# A minibinder for a bacterial AP2/ERF domain-containing protein

A tryptophan near the end of a helix is the landmark of this site on the target, a bacterial AP2/ERF domain-containing protein. Beside that helix run strands and a loop that mix hydrophobic side chains with lysines and arginines.

Target sequence: MKKVSYKGHVIEPASHRLRSGGWAARATVIIHEKNSVKKIPIFGRRRASFDSRQKADAYALELARLWVEGRIWGANGCG

Starting binder, 91 residues: GEEDIEYLERLLGYVERGIKRLEELADELEKKGKDIEELRDAIKYARQIYNAIKNAINNPEFFRKNAEKIIRLGEFLADQLGEDLFYYLYN

Predicted structure:
């Protein structure tokens, strides 16, 4: 539920309850561009489930931070 | 080391095929009049990360310092571009 700022990006946890019980890890990376707002969904690994929303959110945030790092690095053409 | 690079190159091959499938899906949905902006954006960012990983493989010091993170990112990207993504986004 709590938004996180990371390297110029906003990450919103969005984990949800599975029908089988447990929680699926989800997050949304929000990117503010000149004339638009982009929302990139980040999903946990397939078939992974967590026994609490807090654990699912923590995992999703880790993935979102990795996504952000990769995006920044790709944009800079680091090589 | 070299085993990690070979593994990551295999993941990048899978990612590239996944990106091509998503582009084809986007073209099909666009012909049907669907709003595919989110899918196009996801593909754009996936390509940026794909290129970052390719560059990392060719930068030994950067790769050595960040190998675990780069491999996790490659695995994450390959998983996100699988067929399950199609079902989630558009079914």
């Amino acid at each position: 539920m709590k938004k996180v700022s990371y390297k110029g990006h906003v990450i919103e946890p969005a984990s949800h309850r599975l029908r089988s019980g447990g929680w699926a890890a989800r997050a949304t990376v929000i990117i503010h561009e000149k004339n638009s707002v982009k929302k990139i969904p980040i999903f946990g690994r397939r078939r992974a489930s967590f026994d609490s929303r807090q654990k699912a959110d923590a995992y999703a945030l880790e993935l979102a931070r990795l996504w952000v790092e990769g995006r920044i690095w790709g944009a800079n053409g680091c090589g | 080391g070299e085993e990690d690079i070979e593994y990551l190159e295999r993941l990048l091959g899978y990612v590239e095929r996944g990106i091509k499938r998503l582009e084809e899906l986007a073209d099909e949905l666009e012909k049907k009049g669907k709003d595919i902006e989110e899918l196009r954006d996801a593909i754009k960012y996936a390509r940026q990360i794909y290129n970052a990983i390719k560059n990392a493989i060719n930068n030994p010091e950067f790769f050595r310092k960040n190998a675990e993170k780069i491999i996790r990112l490659g695995e994450f990207l390959a998983d996100q571009l699988g067929e399950d993504l199609f079902y989630y986004l558009y079914n």

The binder meets the target with its second and third helices, and each variant mutates the best design so far. Nothing here is measured: the structures are computed, and every effect on binding is a judgment drawn from the modelled interface.

1. Tyr45Met with Phe62Tyr is predicted to weaken binding. In the starting binder, Tyr45 of helix 2 lies against target Ile31, Ile40, Trp67 and Arg71 and hydrogen-bonds to Glu33, while binder Phe62 touches target Trp73. Methionine cannot replace that hydrogen bond, but the variant has no reliable placement from which to confirm a cause.

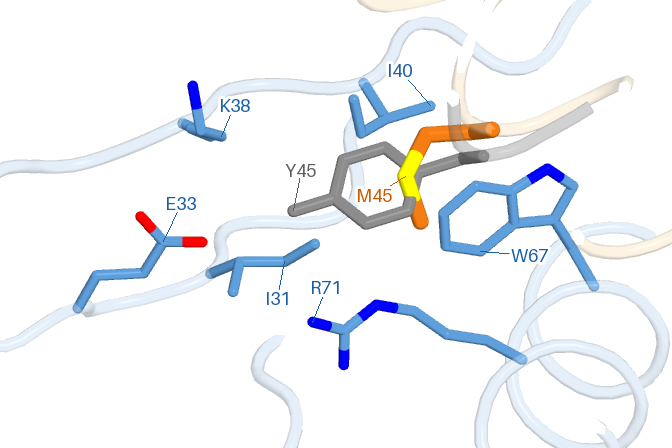
Tyr45Met near target Ile31, Glu33, Ile40 and Trp67, with the old side chain gray, the new one orange and target residues blue. Throughout, dashed lines are the polar contacts of just the one model drawn; a bond that most other predictions lack is treated as absent in the text.

2. Tyr45Lys, Ala56Ser, Arg72Tyr and Leu85Ala together score below the start. The last three replace residues touching target Trp73, Glu62 and Phe43, respectively. No dependable pose emerges, though a lysine at binder position 45 might be repelled by target Lys38 and Arg71.

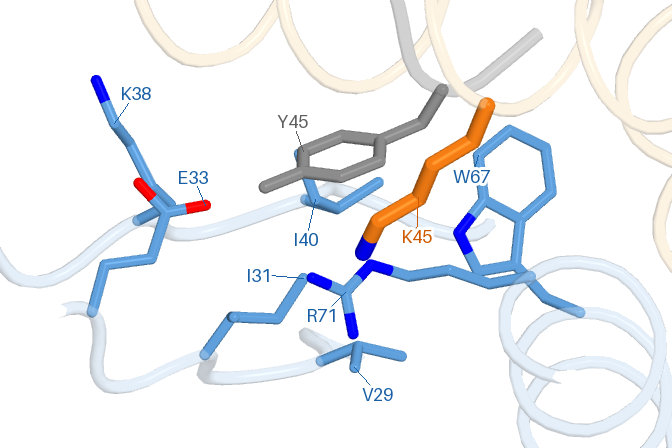
Tyr45Lys, overlaid on the earlier pose, near target Glu33, Lys38 and Arg71.

3. Asp41Phe, Tyr45His, Gln80Leu and Asp84Glu are predicted to destabilize the complex. Phenylalanine cannot keep the salt bridge to target Lys38, and a leucine side chain cannot hydrogen-bond to the backbone of target Phe43. Either could matter, but the new binding geometry is uncertain.

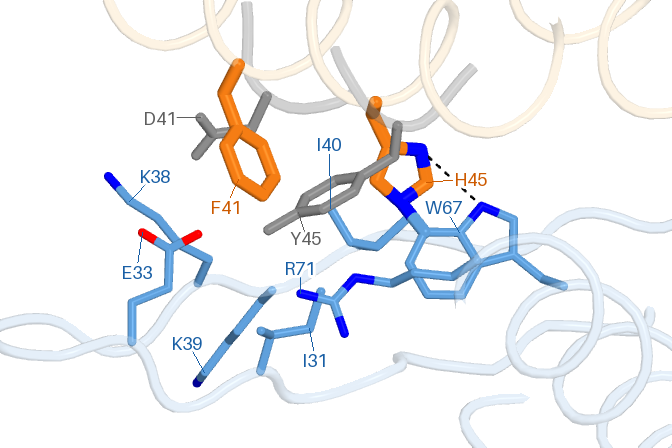
Tyr45His and Asp41Phe beside target Lys38, Ile40 and Trp67.

4. Glu37Phe with Asn55Asp scores level with the start, which is retained. Helix 2 gives up a salt bridge to target Lys38 and a hydrogen bond to the backbone of target Cys78, suggesting that neither link contributes much.

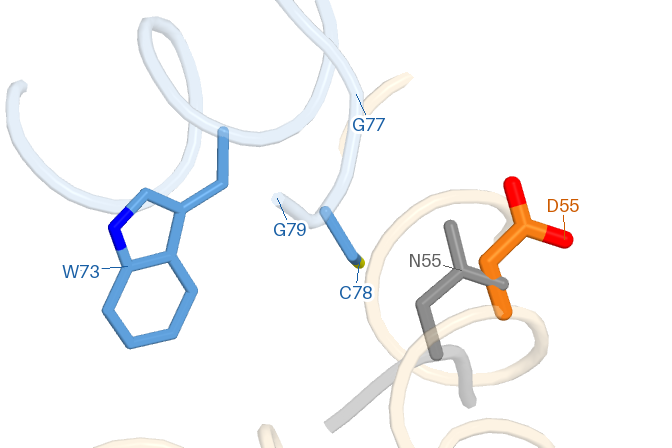
Asn55Asp near target Trp73 and Cys78.

5. Ile49Asn with Phe62His leaves predicted binding about the same and is not kept. Binder Asn49 still touches target Gly70 but no longer Trp67, and binder His62 takes over the packing against target Trp73. Both positions appear to tolerate some polarity.

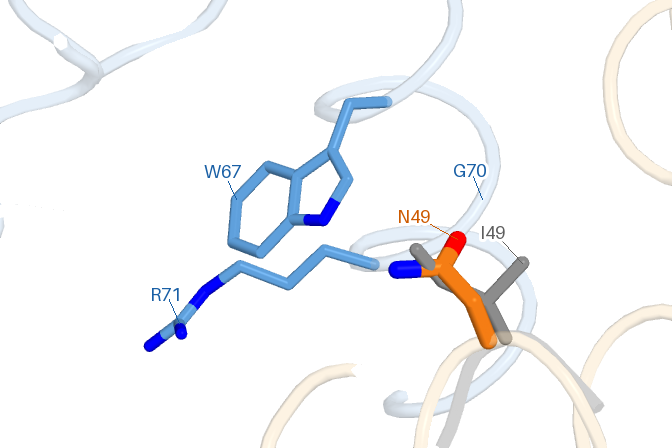
Ile49Asn opposite target Trp67, Gly70 and Arg71.

6. The variant with Ile49Glu, Ile53Val, Phe62Ile and Lys69Leu is predicted to bind worse. It introduces a charge where the binder met target Trp67 and Gly70, and removes an aromatic partner of target Trp73. Burying a carboxylate may be costly, although the binder cannot be placed well enough to tell.

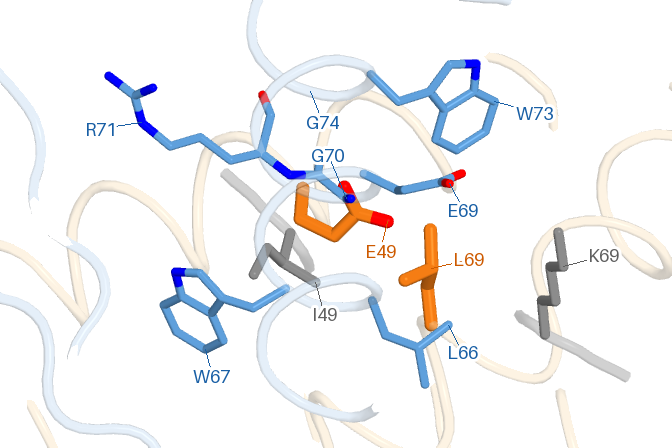
Ile49Glu and Lys69Leu, overlaid on the earlier pose, near target Leu66, Trp67 and Gly70.

7. Ile49Met with Asp84His scores far above the start and becomes the best design so far. Binder Met49 keeps contact with target Trp67 and Gly70 and also reaches Arg71; its long, flexible chain plausibly suits the space over a glycine. In helix 3, His84 trades a salt bridge with target Arg46 for packing against target Pro41 and Phe43 and a hydrogen bond to the Pro41 backbone. The whole binder shifts, gaining and losing other contacts, so neither mutation can take the credit alone.

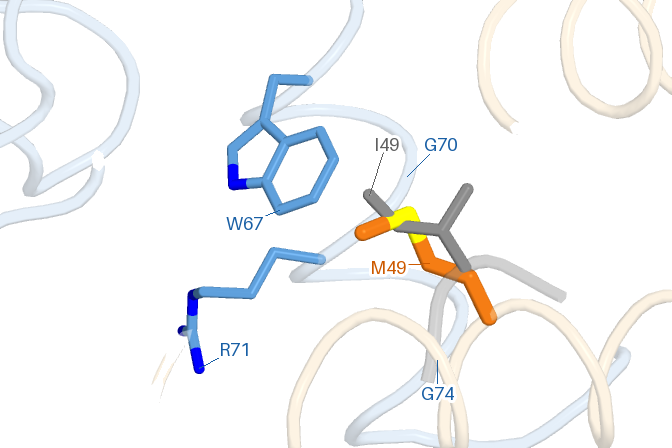
Ile49Met opposite target Trp67, Gly70 and Arg71.

8. Ala42Thr, Lys44Glu, Tyr45Glu and Phe62Tyr are predicted to stabilize the complex further, and all are carried forward. Binder Thr42 touches target Ile40, as alanine did. Binder Glu44 gains a salt bridge to target Lys38, while Glu45 pairs with both target Lys38 and Arg71 and still lies against Ile31 and Ile40. These attractions may outweigh its lost contact with target Trp67 and its closeness to the like-charged Glu33. Binder Tyr62 hydrogen-bonds to target Trp73 and the Cys78 backbone. Phe62Tyr also appears in variant 1, a reminder that a group's outcome need not reflect each member.

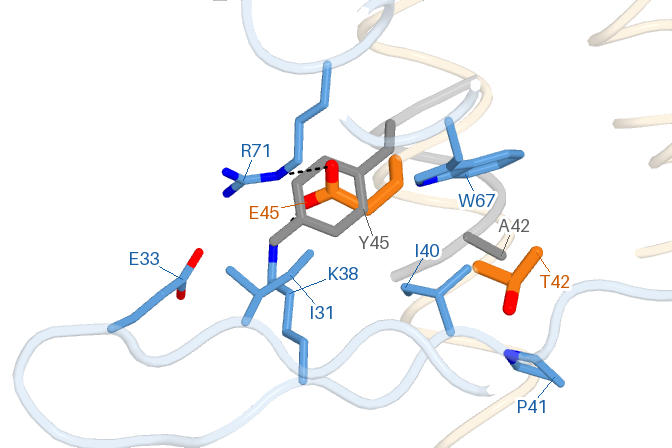
Tyr45Glu and Ala42Thr among target Glu33, Lys38, Ile40 and Arg71.

9. Glu9Arg, Tyr14Glu, Glu38Asp and Leu73Ile make no clear difference to predicted binding and are dropped. The first two lie in helix 1, without lasting target contacts. The shorter binder Asp38 only grazes target Lys39, while binder Ile73 preserves leucine's contacts with target Gly70 and Trp73.

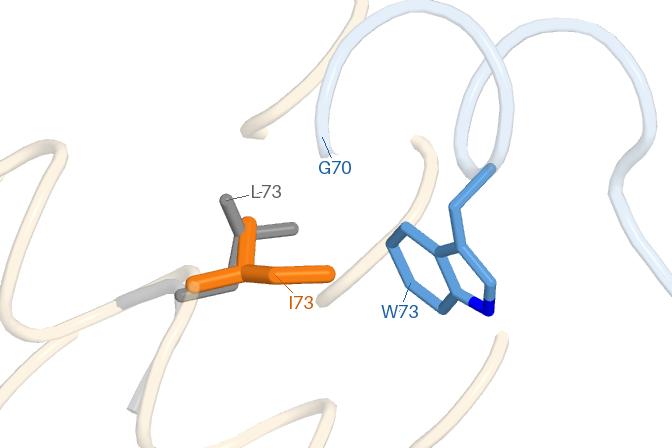
Leu73Ile beside target Gly70 and Trp73.

10. Gly1Ser with Phe76Pro scores below the best design so far. Binder position 1 makes no lasting contact in either form. Binder Phe76 spans target Leu63, Leu66 and Trp67, whereas proline reaches only Leu66. The lost hydrophobic cover is the likely cause, and proline may also strain helix 3.

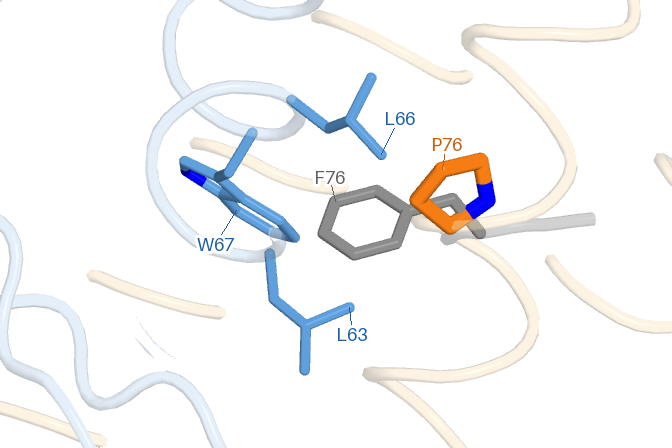
Phe76Pro opposite target Leu63, Leu66 and Trp67.

11. Glu38Asp with Arg72Lys scores about even, so the best design so far stands. Binder position 38 again draws back from target Lys39, apparently at little cost, and neither basic residue at binder position 72 holds a contact in this pose.

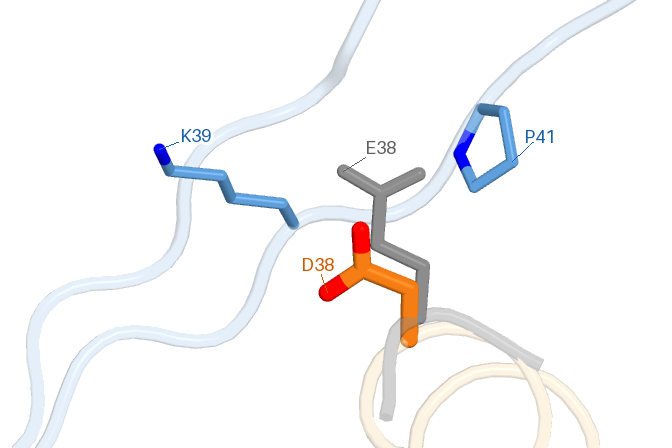
Glu38Asp near target Lys39 and Pro41.

12. With Glu30Gln and Glu38Asp, predicted binding is essentially unchanged, and neither is kept. Binder position 30, in helix 1, does not engage the target, and the loosened contact with target Lys39 again seems dispensable.

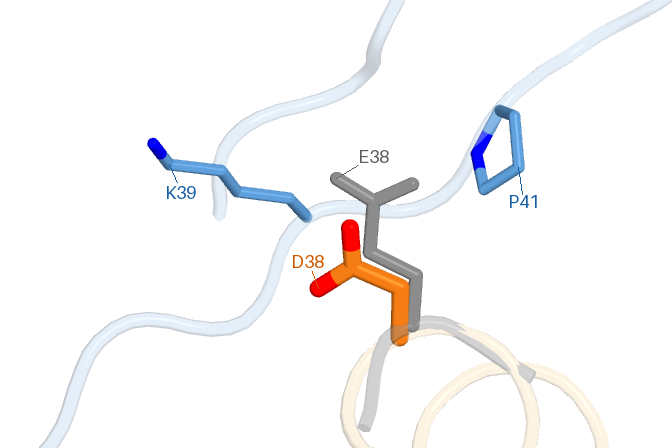
Glu38Asp beside target Lys39 and Pro41.

13. Glu9Arg with Leu73Ile scores on a par with the best design so far and is set aside. Binder position 9 stays out of the interface, and either aliphatic isomer at binder position 73 covers target Gly70 and Trp73.

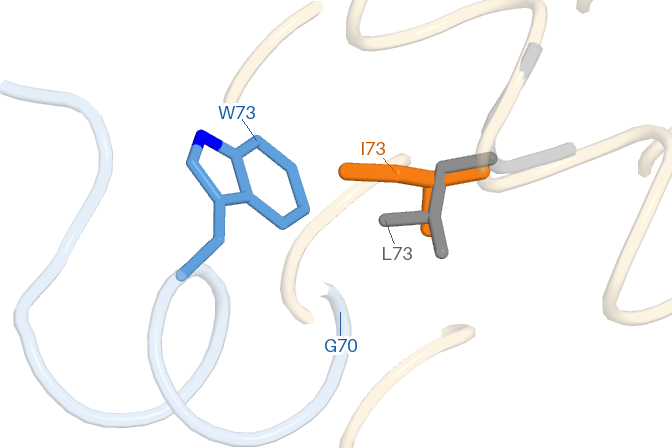
Leu73Ile near target Gly70 and Trp73.

14. Asp41Lys, Glu45Gln, Tyr62Phe and Phe76Val are predicted to weaken binding greatly. The salt bridges from binder positions 44 and 45 disappear, binder Phe62 lacks tyrosine's hydrogen bonds, and binder Val76 reaches only target Leu63. New links, from Lys41 to target Glu33 and from Gln45 to target Trp67, apparently cannot offset the combined losses.

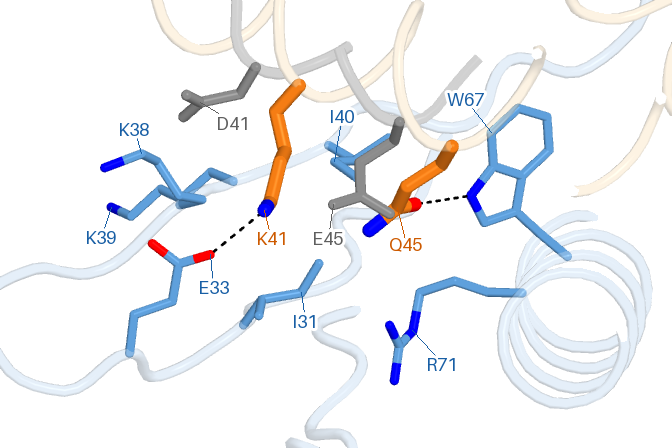
Glu45Gln and Asp41Lys among target Glu33, Lys38, Trp67 and Arg71.

15. Glu45Lys, Glu83Trp, His84Lys and Tyr87Phe score far below the best design so far. The first reverses the charge facing target Lys38 and Arg71, and the others replace helix 3 residues gathered around target Phe43. Repulsion and disturbed packing are plausible, but there is no trustworthy pose to show them.

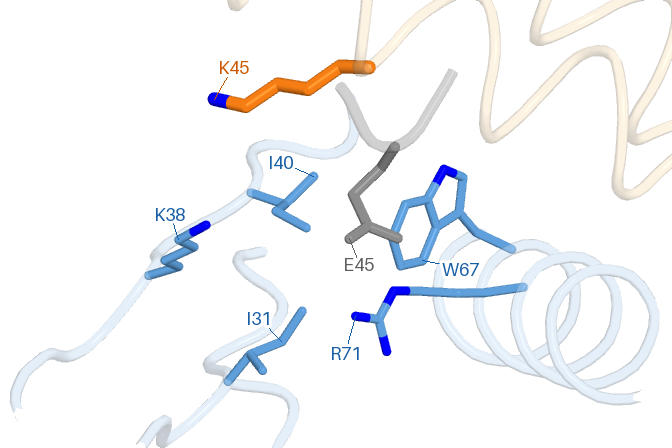
Glu45Lys near target Lys38, Ile40 and Arg71.

16. The variant carrying Asp41Tyr, Glu45Asp, Met49Gly and Ile70Leu is predicted to bind much worse. Binder Gly49 loses all of methionine's packing and may loosen helix 2. Binder Asp45 bridges to target Arg71 but no longer Lys38, and binder Tyr41 forfeits a hydrogen bond to the target's Lys39 backbone. Binder Leu70 still touches target Trp73, so the helix 2 mutations are the likelier causes.

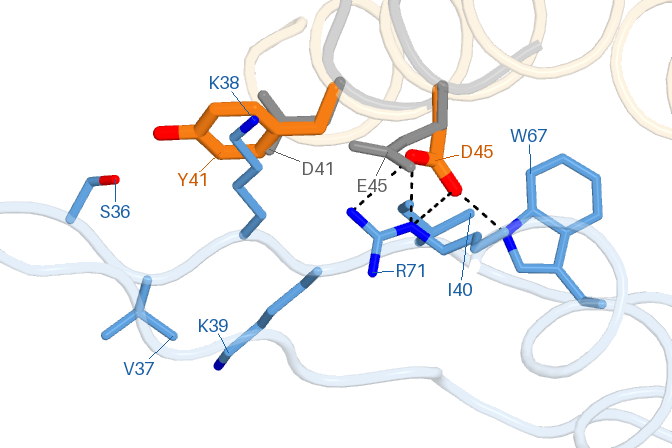
Glu45Asp and Asp41Tyr near target Lys38, Lys39, Trp67 and Arg71.

17. Glu28Ser with Glu37Lys has no appreciable effect on predicted binding and is not adopted. Binder position 28 remains clear of the interface. Binder Lys37 adds a hydrogen bond to the backbone of target Val37, perhaps too exposed to water to be worth much.

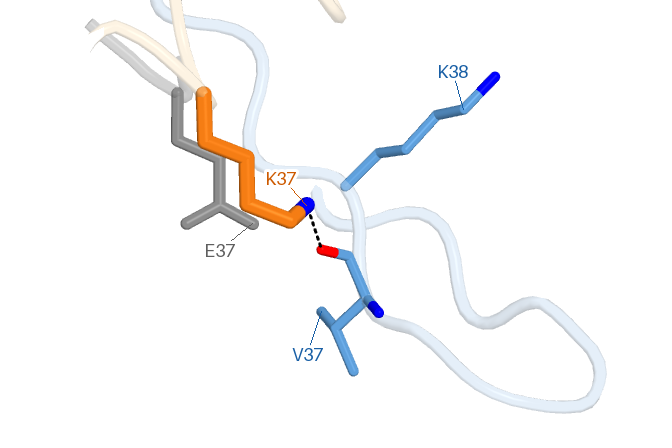
Glu37Lys beside target Val37 and Lys38.

The best design overall is variant 8, which carries Ala42Thr, Lys44Glu, Tyr45Glu, Ile49Met, Phe62Tyr and Asp84His. It is predicted to bind far better than the start, and its interface is modelled with confidence.

Final sequence: GEEDIEYLERLLGYVERGIKRLEELADELEKKGKDIEELRDTIEEARQMYNAIKNAINNPEYFRKNAEKIIRLGEFLADQLGEHLFYYLYN

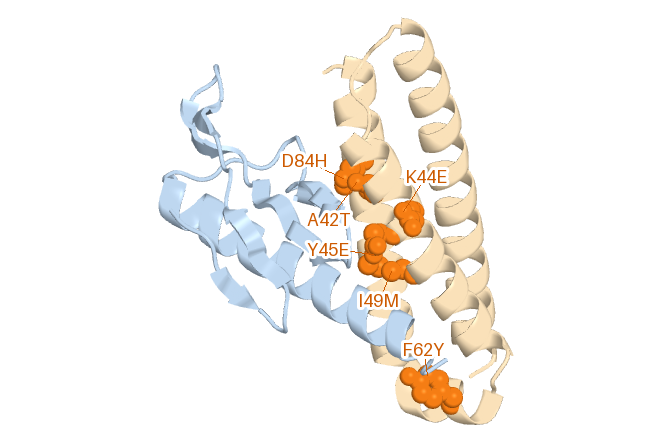
The final complex, with the target pale blue, the binder pale orange and the mutated side chains as orange spheres.

The predictions favor a binder that covers the target's helix with hydrophobic side chains and meets its basic residues with acidic ones, although no mutation is tested alone. On binder helix 2, they favor glutamates at 44 and 45 for target Lys38, the latter also reaching Arg71, and methionine at 49 across target Trp67, Gly70 and Arg71. On helix 3, they favor tyrosine at 62 and leucine or isoleucine at 73 around target Trp73, and phenylalanine at 76 over target Leu63, Leu66 and Trp67. Binder Gln80, Glu83 and His84 add packing and hydrogen bonds to the target backbone around Phe43.

The changes to avoid, judging from the variants that score lower, are a positive charge at binder position 45, glycine or an acid at 49, proline or a small side chain at 76, and wholesale replacement of the residues around target Phe43. The mutations tried in helix 1 and at binder positions 37 and 38 offer no predicted gain.